Scientist: The target is the WHI2-like protein P4H10.16c from Schizosaccharomyces pombe: MSVITQAQEIPTVAANPDFNYEGDPIIIQLCDRDTVFELSRDQLLGLPESILMCLFPRGLLLDYEIQECQLTQRPLIFQTADFDPSLLQYILNYFQMAENRTANDEIALSPPPPSFPGKCGIILLKEDIEFFILPPISPTTNIAIEVSPNDLLKLKQRVAQRLLQQKKIFDCLHLENSTSEGSAEKNLVRMLCYSGFHEDDEWKRRIQEPHRACITSVTLTNLDFSADQGPVSDPEYFPVYHKLLLFWQKPARKCWWDSSTSITYNGIEFATWVRRVWTLELAVLGANTYETAAV

The starting nanobody is: QVQLQESGGGLVQAGGSLRLSCTTSGFTFSKYAFSWFRQAPGEEREFVGAISWSGGRTDYADSVKGRFTISRDNAKNTFYLQMNSLKTEDTAVYYCAARTYYISGKTYPSEYDYWGQGTQVTVSS

Computed backbone of the complex, before any changes:
Amino acid sequence: MSVITQAQEIPTVAANPDFNYEGDPIIIQLCDRDTVFELSRDQLLGLPESILMCLFPRGLLLDYEIQECQLTQRPLIFQTADFDPSLLQYILNYFQMAENRTANDEIALSPPPPSFPGKCGIILLKEDIEFFILPPISPTTNIAIEVSPNDLLKLKQRVAQRLLQQKKIFDCLHLENSTSEGSAEKNLVRMLCYSGFHEDDEWKRRIQEPHRACITSVTLTNLDFSADQGPVSDPEYFPVYHKLLLFWQKPARKCWWDSSTSITYNGIEFATWVRRVWTLELAVLGANTYETAAV
Amino acid sequence: QVQLQESGGGLVQAGGSLRLSCTTSGFTFSKYAFSWFRQAPGEEREFVGAISWSGGRTDYADSVKGRFTISRDNAKNTFYLQMNSLKTEDTAVYYCAARTYYISGKTYPSEYDYWGQGTQVTVSS
């Protein structure tokens, strides 16, 4: 059984609210990759906190470092932890499009309610899969069957492909096996579907790294105020978007072990174990909506 | 309003040179990264090259490396494509595009919000 928890309270990338920087771009060098990003200070600070934690797991004193680079006439180049460039590009492009389409019908959402005036909410859902492949015990020798490094890689690739065939976001929660009671998983899916997801939604961006036995999946969606309906006669109804703002003010995580399965390779059956981590976060363009989400 | 306008296209003989310009307005030019794309008849838009926000990084498609050079002039709000050693295969409509961030390497049309209307380049044999 798993529960959703909130992330830490300290911002990963520190900024000074009195600091006004309008100079050269901030350059992000992805660790162990040739890929370089050039961003404004505001673009970097506007990334979801859960993404900043991935990029700078030890934190970044951004404005201090900018000031130090200016004093020493060094370029504003910052190394990150390894992160897939296509995931970061997907996130940046999504936010660029949202900012450029204010009042544009291409975003096509209901007007925001009074508690969220003039702001656009973006929900990040991220899944990190780590899987493990257990060699079977030989019936002849009673010891674990040895697997060559090449065969192990091919096996990891097959497990990753099987996991990627599960394209729908919510299938991994196995809602059909839950009781009819309000399980935590059913309540989570209901809240997400009220907020802009659909039950049949598929992951928008997925990256596999089979040699590391890892898969990362990300979907961004607009917070949908039109689904925030309640009984008209209930004066104490608390709209779903208020619950999202209060709950996802900081990144929330759900961690669990999925059901073990098996996979056959070269006539040998291998057990697999899957650990899943979901990260849920509400990013708000325009910055001060949390102060209006009253009790 | 952001506007981009290409100029400098025309007819040139193979082996010749041509310089395209993209003049921009309605934004702070120095805070944008720019790319050139081209589209031959019956084909999809193809990446030609890009220049970073800072101007310190350029990227080129393999088919144009060593022949084409991208540059920018922040004082004139203009960026350029210098095309040398032109081939008949370079015949296309050339488009300039802009975005507010830069990623090194090949990029795709779906990554750009702002486009020019295109300028025709024709290379005769």

Colleague: All structures and binding effects here are computed estimates, which only experiments could confirm.

Scientist: Numbering each chain sequentially, what does p.Arg57Tyr do in the binder's CDR2, where the arginine rests against target Val36?

Colleague: Predicted binding is far weaker, so the starting design remains the incumbent. Tyr57 touches target Ile27, Val36 and Glu38, but binder Thr100 and Tyr101 lose contacts with target Gln96, and binder Ile103 leaves target Gln89. Fitting the ring may unsettle CDR3.

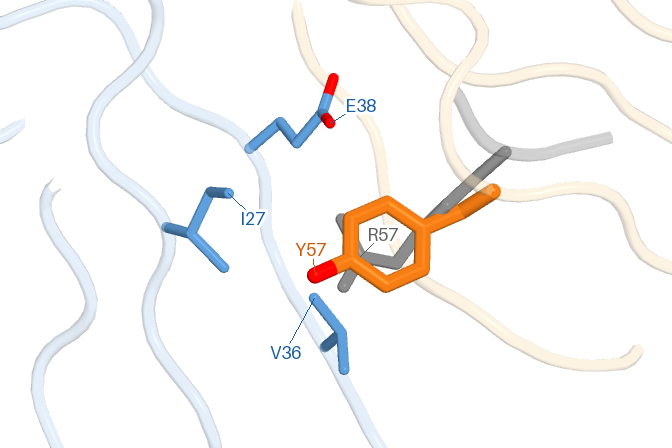
The p.Arg57Tyr change, old side chain gray and new orange, with target Ile27, Val36 and Glu38 in blue. In every panel, a dashed line is a polar contact in that particular model; some don't hold up in repeat predictions, and the text doesn't count them.

Scientist: In CDR3, Ser110 only grazes target Asn93 and Met97. How does p.Ser110Tyr fare?

Colleague: It underperforms in silico and is dropped. The tyrosine lies against target Pro113 and Pro114, and neighboring binder residues add contacts too. Those gains leave the decline unexplained.

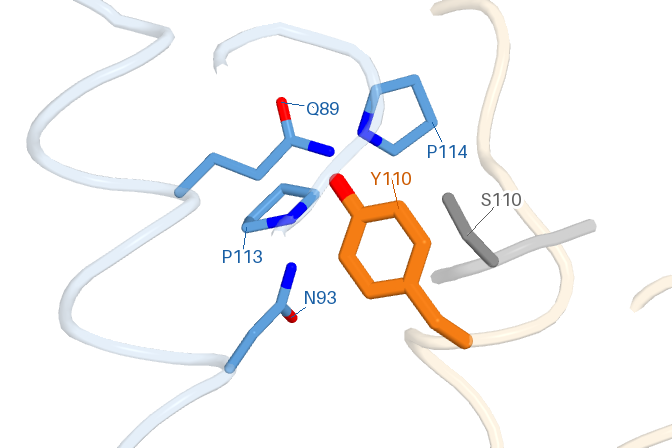
The p.Ser110Tyr change with target Gln89, Asn93, Pro113 and Pro114.

Scientist: What about p.Ile103Val with p.Lys106Tyr, both in CDR3? Ile103 sits against target Phe37 and Gln89, while Lys106 has no lasting contact.

Colleague: Predicted binding is about the same, so the incumbent stays. Val103 keeps both partners, Tyr106 finds none, and binder Ser104 loses its packing against target Val36.

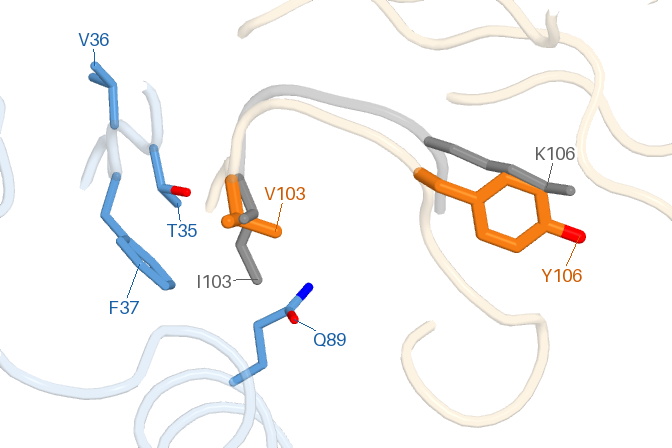
The p.Ile103Val and p.Lys106Tyr changes with target Val36, Phe37 and Gln89.

Scientist: Asp113 in CDR3 hydrogen-bonds to Asn100 on a target helix. What happens with p.Asp113Trp?

Colleague: The change is computed to be favorable, and this mutant becomes the incumbent. Tryptophan gives up the hydrogen bond but spreads across target Met97, Asn100, Arg101 and Glu106. Its broad ring probably buries enough surface to compensate.

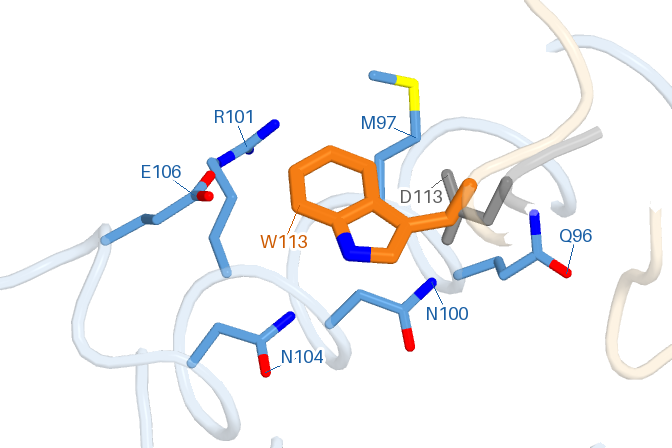
The p.Asp113Trp change with target Met97, Asn100, Arg101 and Glu106.

Scientist: And p.Trp113Glu, replacing the ring that covers that patch?

Colleague: Predicted binding is probably weaker, so Trp113 stays. Glutamate touches target Met97 and hydrogen-bonds to Asn100, but loses Arg101 and Glu106. Binder Trp53 also leaves target Pro25. New CDR1 contacts near the target's C-terminus apparently fail to offset the lost packing.

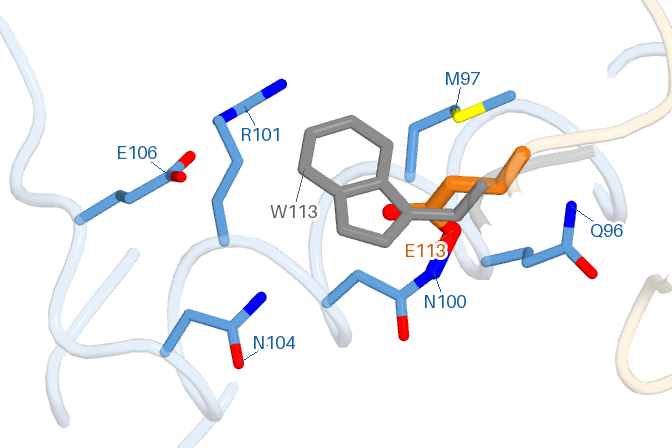
The p.Trp113Glu change with target Met97, Asn100, Arg101 and Glu106.

Scientist: Suppose p.Ser30Arg comes with p.Trp113Asp. Ser30 in CDR1 has no regular partner, and Trp113 covers the patch around target Asn100.

Colleague: That pair is expected to hurt and is not kept. Arg30 forms a salt bridge with target Asp24, and Asp113 hydrogen-bonds to target Asn100 and Asn104. Losing the tryptophan's coverage, along with binder Trp53's contact with target Pro25, may outweigh these gains, though the two changes cannot be separated here.

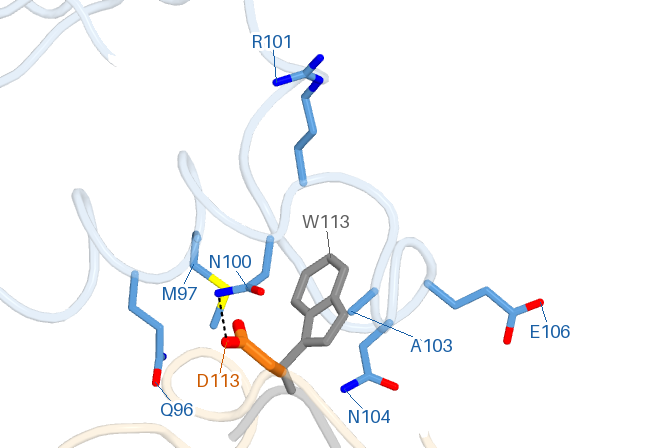
The p.Trp113Asp change with target Gln96, Met97, Asn100 and Asn104.

Scientist: Trp53 in CDR2 lies against target Pro25, Leu39 and Ser40, with a backbone hydrogen bond to Glu38. What does p.Trp53Tyr do?

Colleague: It ties with the incumbent in silico, and Trp53 remains. Tyrosine preserves the backbone bond and contacts target Pro25, Glu38 and Ser40, so a smaller ring seems sufficient.

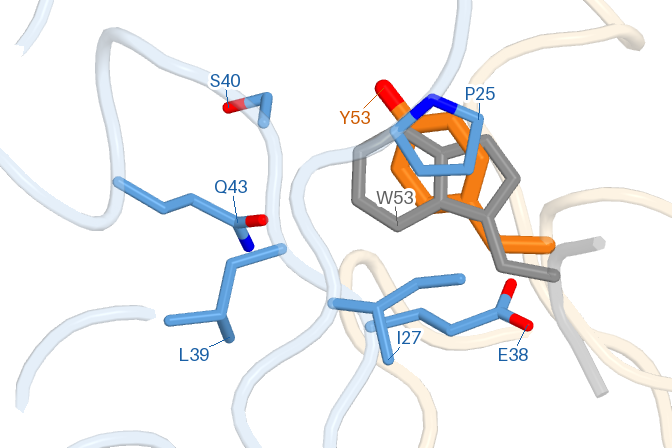
The p.Trp53Tyr change with target Pro25, Glu38, Leu39 and Ser40.

Scientist: How about p.Lys31Tyr, p.Ile103Val and p.Trp113Asp together? Lys31 in CDR1 lacks a stable contact, Ile103 meets target Phe37 and Gln89, and Trp113 covers its usual patch.

Colleague: This mutant underperforms the incumbent in silico and is set aside. Tyr31 reaches target Pro25 while binder Trp53 loses it, and Val103 keeps the same partners. Asp113 holds only target Met97 and Asn100. Reduced coverage could contribute, but no single change is isolated.

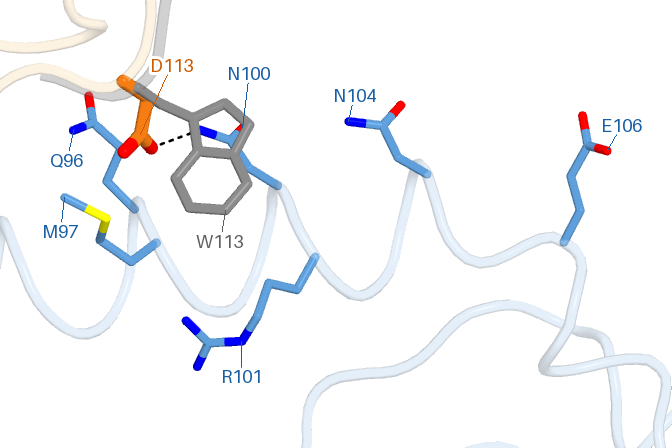
The p.Trp113Asp change with target Met97, Asn100, Arg101 and Glu106.

Scientist: And p.Ile103Val alone, at that contact with target Phe37 and Gln89?

Colleague: Predicted binding is slightly stronger, so the incumbent now carries Val103 and Trp113. Valine touches the same residues, so the contacts don't explain the gain. The shorter branched side chain may simply fit a little more easily.

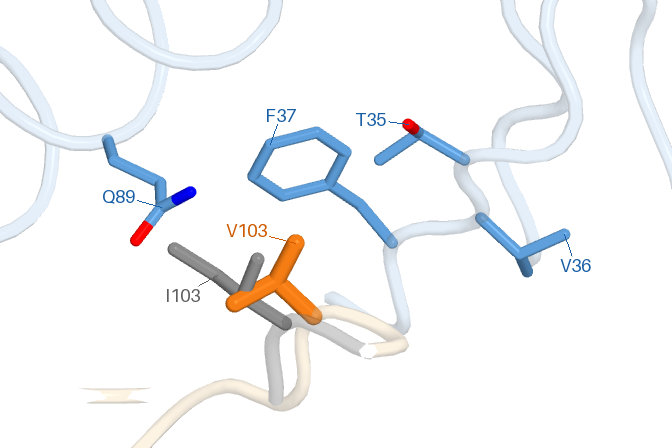
The p.Ile103Val change with target Phe37 and Gln89.

Scientist: In this incumbent, Lys31 forms a salt bridge with target Glu22, and Trp53 contacts target Pro25 and Glu38 through Ser40. What follows from p.Lys31Asn with p.Trp53Asn?

Colleague: The pair is computed to be roughly neutral and is not adopted. The binder sits differently, with Asn31 hydrogen-bonding to target Gln96 and Asn53 to target Glu38. Polar contacts may replace the lost packing, but the shifted pose makes either position hard to judge.

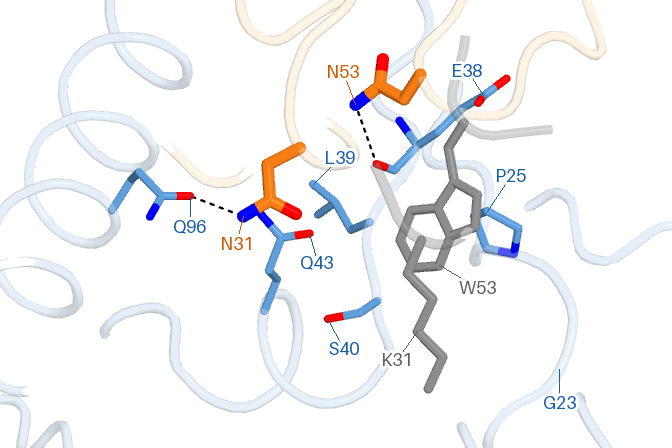
The p.Trp53Asn and p.Lys31Asn changes with target Pro25, Glu38 and Gln96.

Scientist: Consider p.Lys31Ser, p.Thr100Lys and p.Trp113Asp. Lys31 pairs with target Glu22, Thr100 in CDR3 hydrogen-bonds to target Gln43 and Gln96, and Trp113 now rests on target Met97 and Asn100.

Colleague: Predicted binding is much weaker, and the incumbent stands. The mutant cannot be placed reliably on the target, so its contacts are unknown. A long, charged lysine might disrupt threonine's compact hydrogen bonding, but the other changes could also matter.

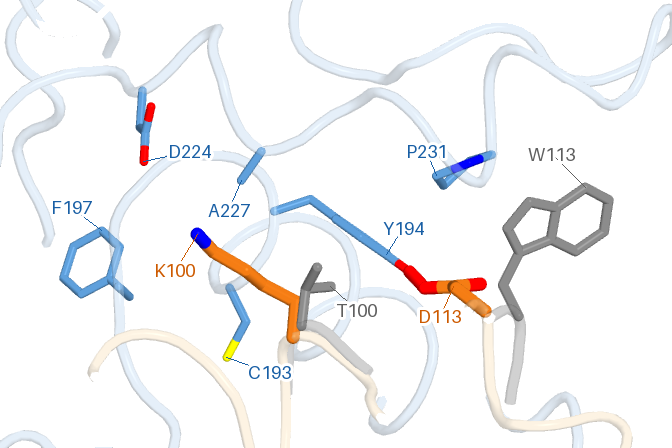
The p.Thr100Lys and p.Trp113Asp changes, with the old binder overlaid on the new pose, near target Tyr194, Phe197 and Asp224.

Scientist: What if p.Thr100Ile accompanies p.Trp113Asp, starting from those same contacts with the target's glutamines, Met97 and Asn100?

Colleague: Together they are expected to hurt greatly, so neither is kept. Ile100 retains the backbone bonds to target Gln43 and Gln96 but has no hydroxyl for the side-chain bonds. Asp113 bonds to target Asn100, and binder Tyr101 loses packing against target Asn93. The threonine hydroxyl looks important, although it is never removed alone.

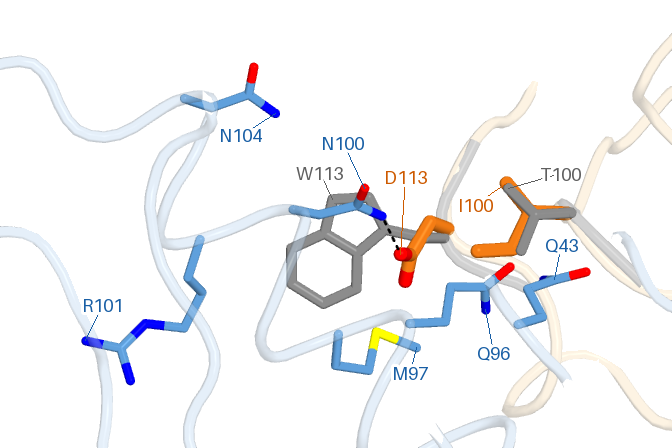
The p.Thr100Ile and p.Trp113Asp changes with target Gln43, Gln96, Met97 and Asn100.

Scientist: How does p.Arg57Tyr do alongside p.Trp113Asp? Arg57 still touches target Val36, and Trp113 target Met97 and Asn100.

Colleague: It probably underperforms in silico, leaving the incumbent in place. Tyr57 again spans target Ile27, Val36 and Glu38, while Asp113 touches target Met97 and bonds to Asn100. As before, the tyrosine's wider contact brings no evident benefit.

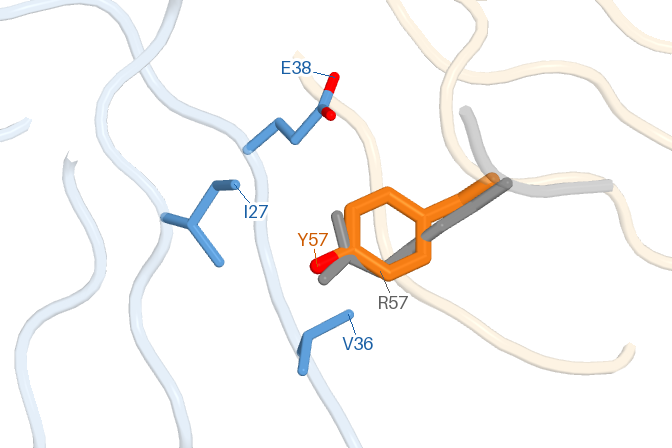
The p.Arg57Tyr change with target Ile27, Val36 and Glu38.

Scientist: Ser52 in CDR2 just brushes target Glu38, and Glu111 in CDR3 leans on target Asn93. What about p.Ser52Asn with p.Glu111Asn?

Colleague: Predicted binding hardly moves, and the incumbent stays. Asn52 hydrogen-bonds to target Glu38, while Asn111 touches target Gln89 and bonds through its backbone to Asn93. Binder Trp53 and Ser54 lose their backbone bonds to Glu38, so gains and losses may cancel.

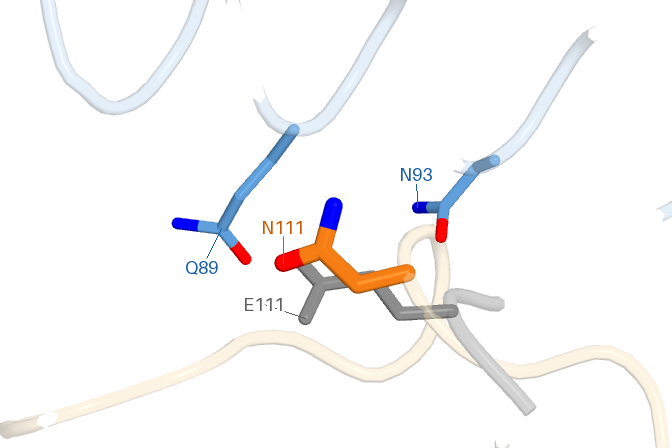
The p.Glu111Asn change with target Gln89 and Asn93.

Scientist: And p.Ala33Val with p.Trp113Asp? Ala33 in CDR1 has no persistent target contact, while Trp113 lies on target Met97 and Asn100.

Colleague: This mutant outperforms the incumbent in silico and replaces it. Val33 also stays off the target. Asp113 keeps both partners and adds a hydrogen bond to Asn100, while binder Tyr101 gains packing against target Gln89 and Gln96. Valine might support the binding loops from within, but neither change is tested alone on this background.

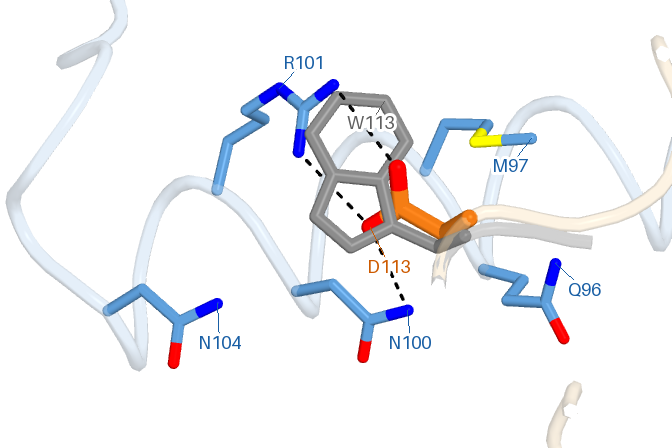
The p.Trp113Asp change with target Gln96, Met97 and Asn100.

Scientist: Which design comes out best overall?

Colleague: That one, with far stronger predicted binding than the start. It carries p.Ala33Val and p.Ile103Val, with position 113 back to its original aspartate: QVQLQESGGGLVQAGGSLRLSCTTSGFTFSKYVFSWFRQAPGEEREFVGAISWSGGRTDYADSVKGRFTISRDNAKNTFYLQMNSLKTEDTAVYYCAARTYYVSGKTYPSEYDYWGQGTQVTVSS

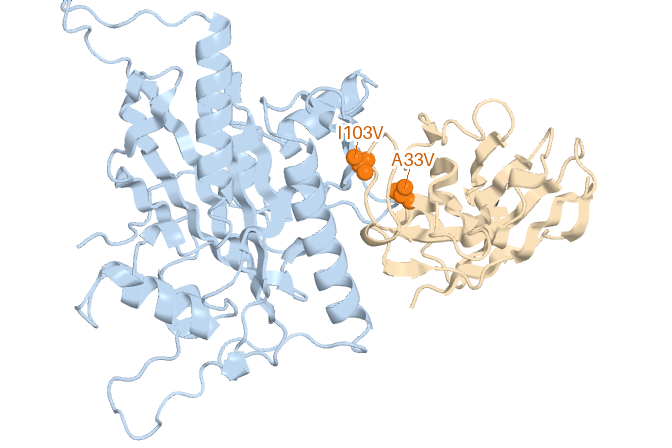
The final complex, target pale blue and binder pale orange, with side chains that differ from the start as orange spheres.

Scientist: So what does this target want from a binder?

Colleague: The predictions favor backbone pairing of binder Tyr102 and Ser104 with the target strand at Glu38 and Val36. Beside it, binder Ser54 offers a hydroxyl to Glu38, and position 53 packs comparably as tryptophan or tyrosine. Against the target's helices, they favor small, polar Thr100 bonding to Gln43 and Gln96, aromatic Tyr101 along Gln89 to Gln96, and Asp113 and Tyr114 bonding to Asn100.

A compact hydrophobic residue suits binder position 103, with valine slightly ahead. At 113, tryptophan is favored as a single change, yet aspartate paired with Val33 does better still. The predictions argue against tyrosine at binder positions 57 and 110 and, less directly, against lysine or isoleucine at 100. Extra contacts alone are a poor guide, especially when they come at the expense of existing ones.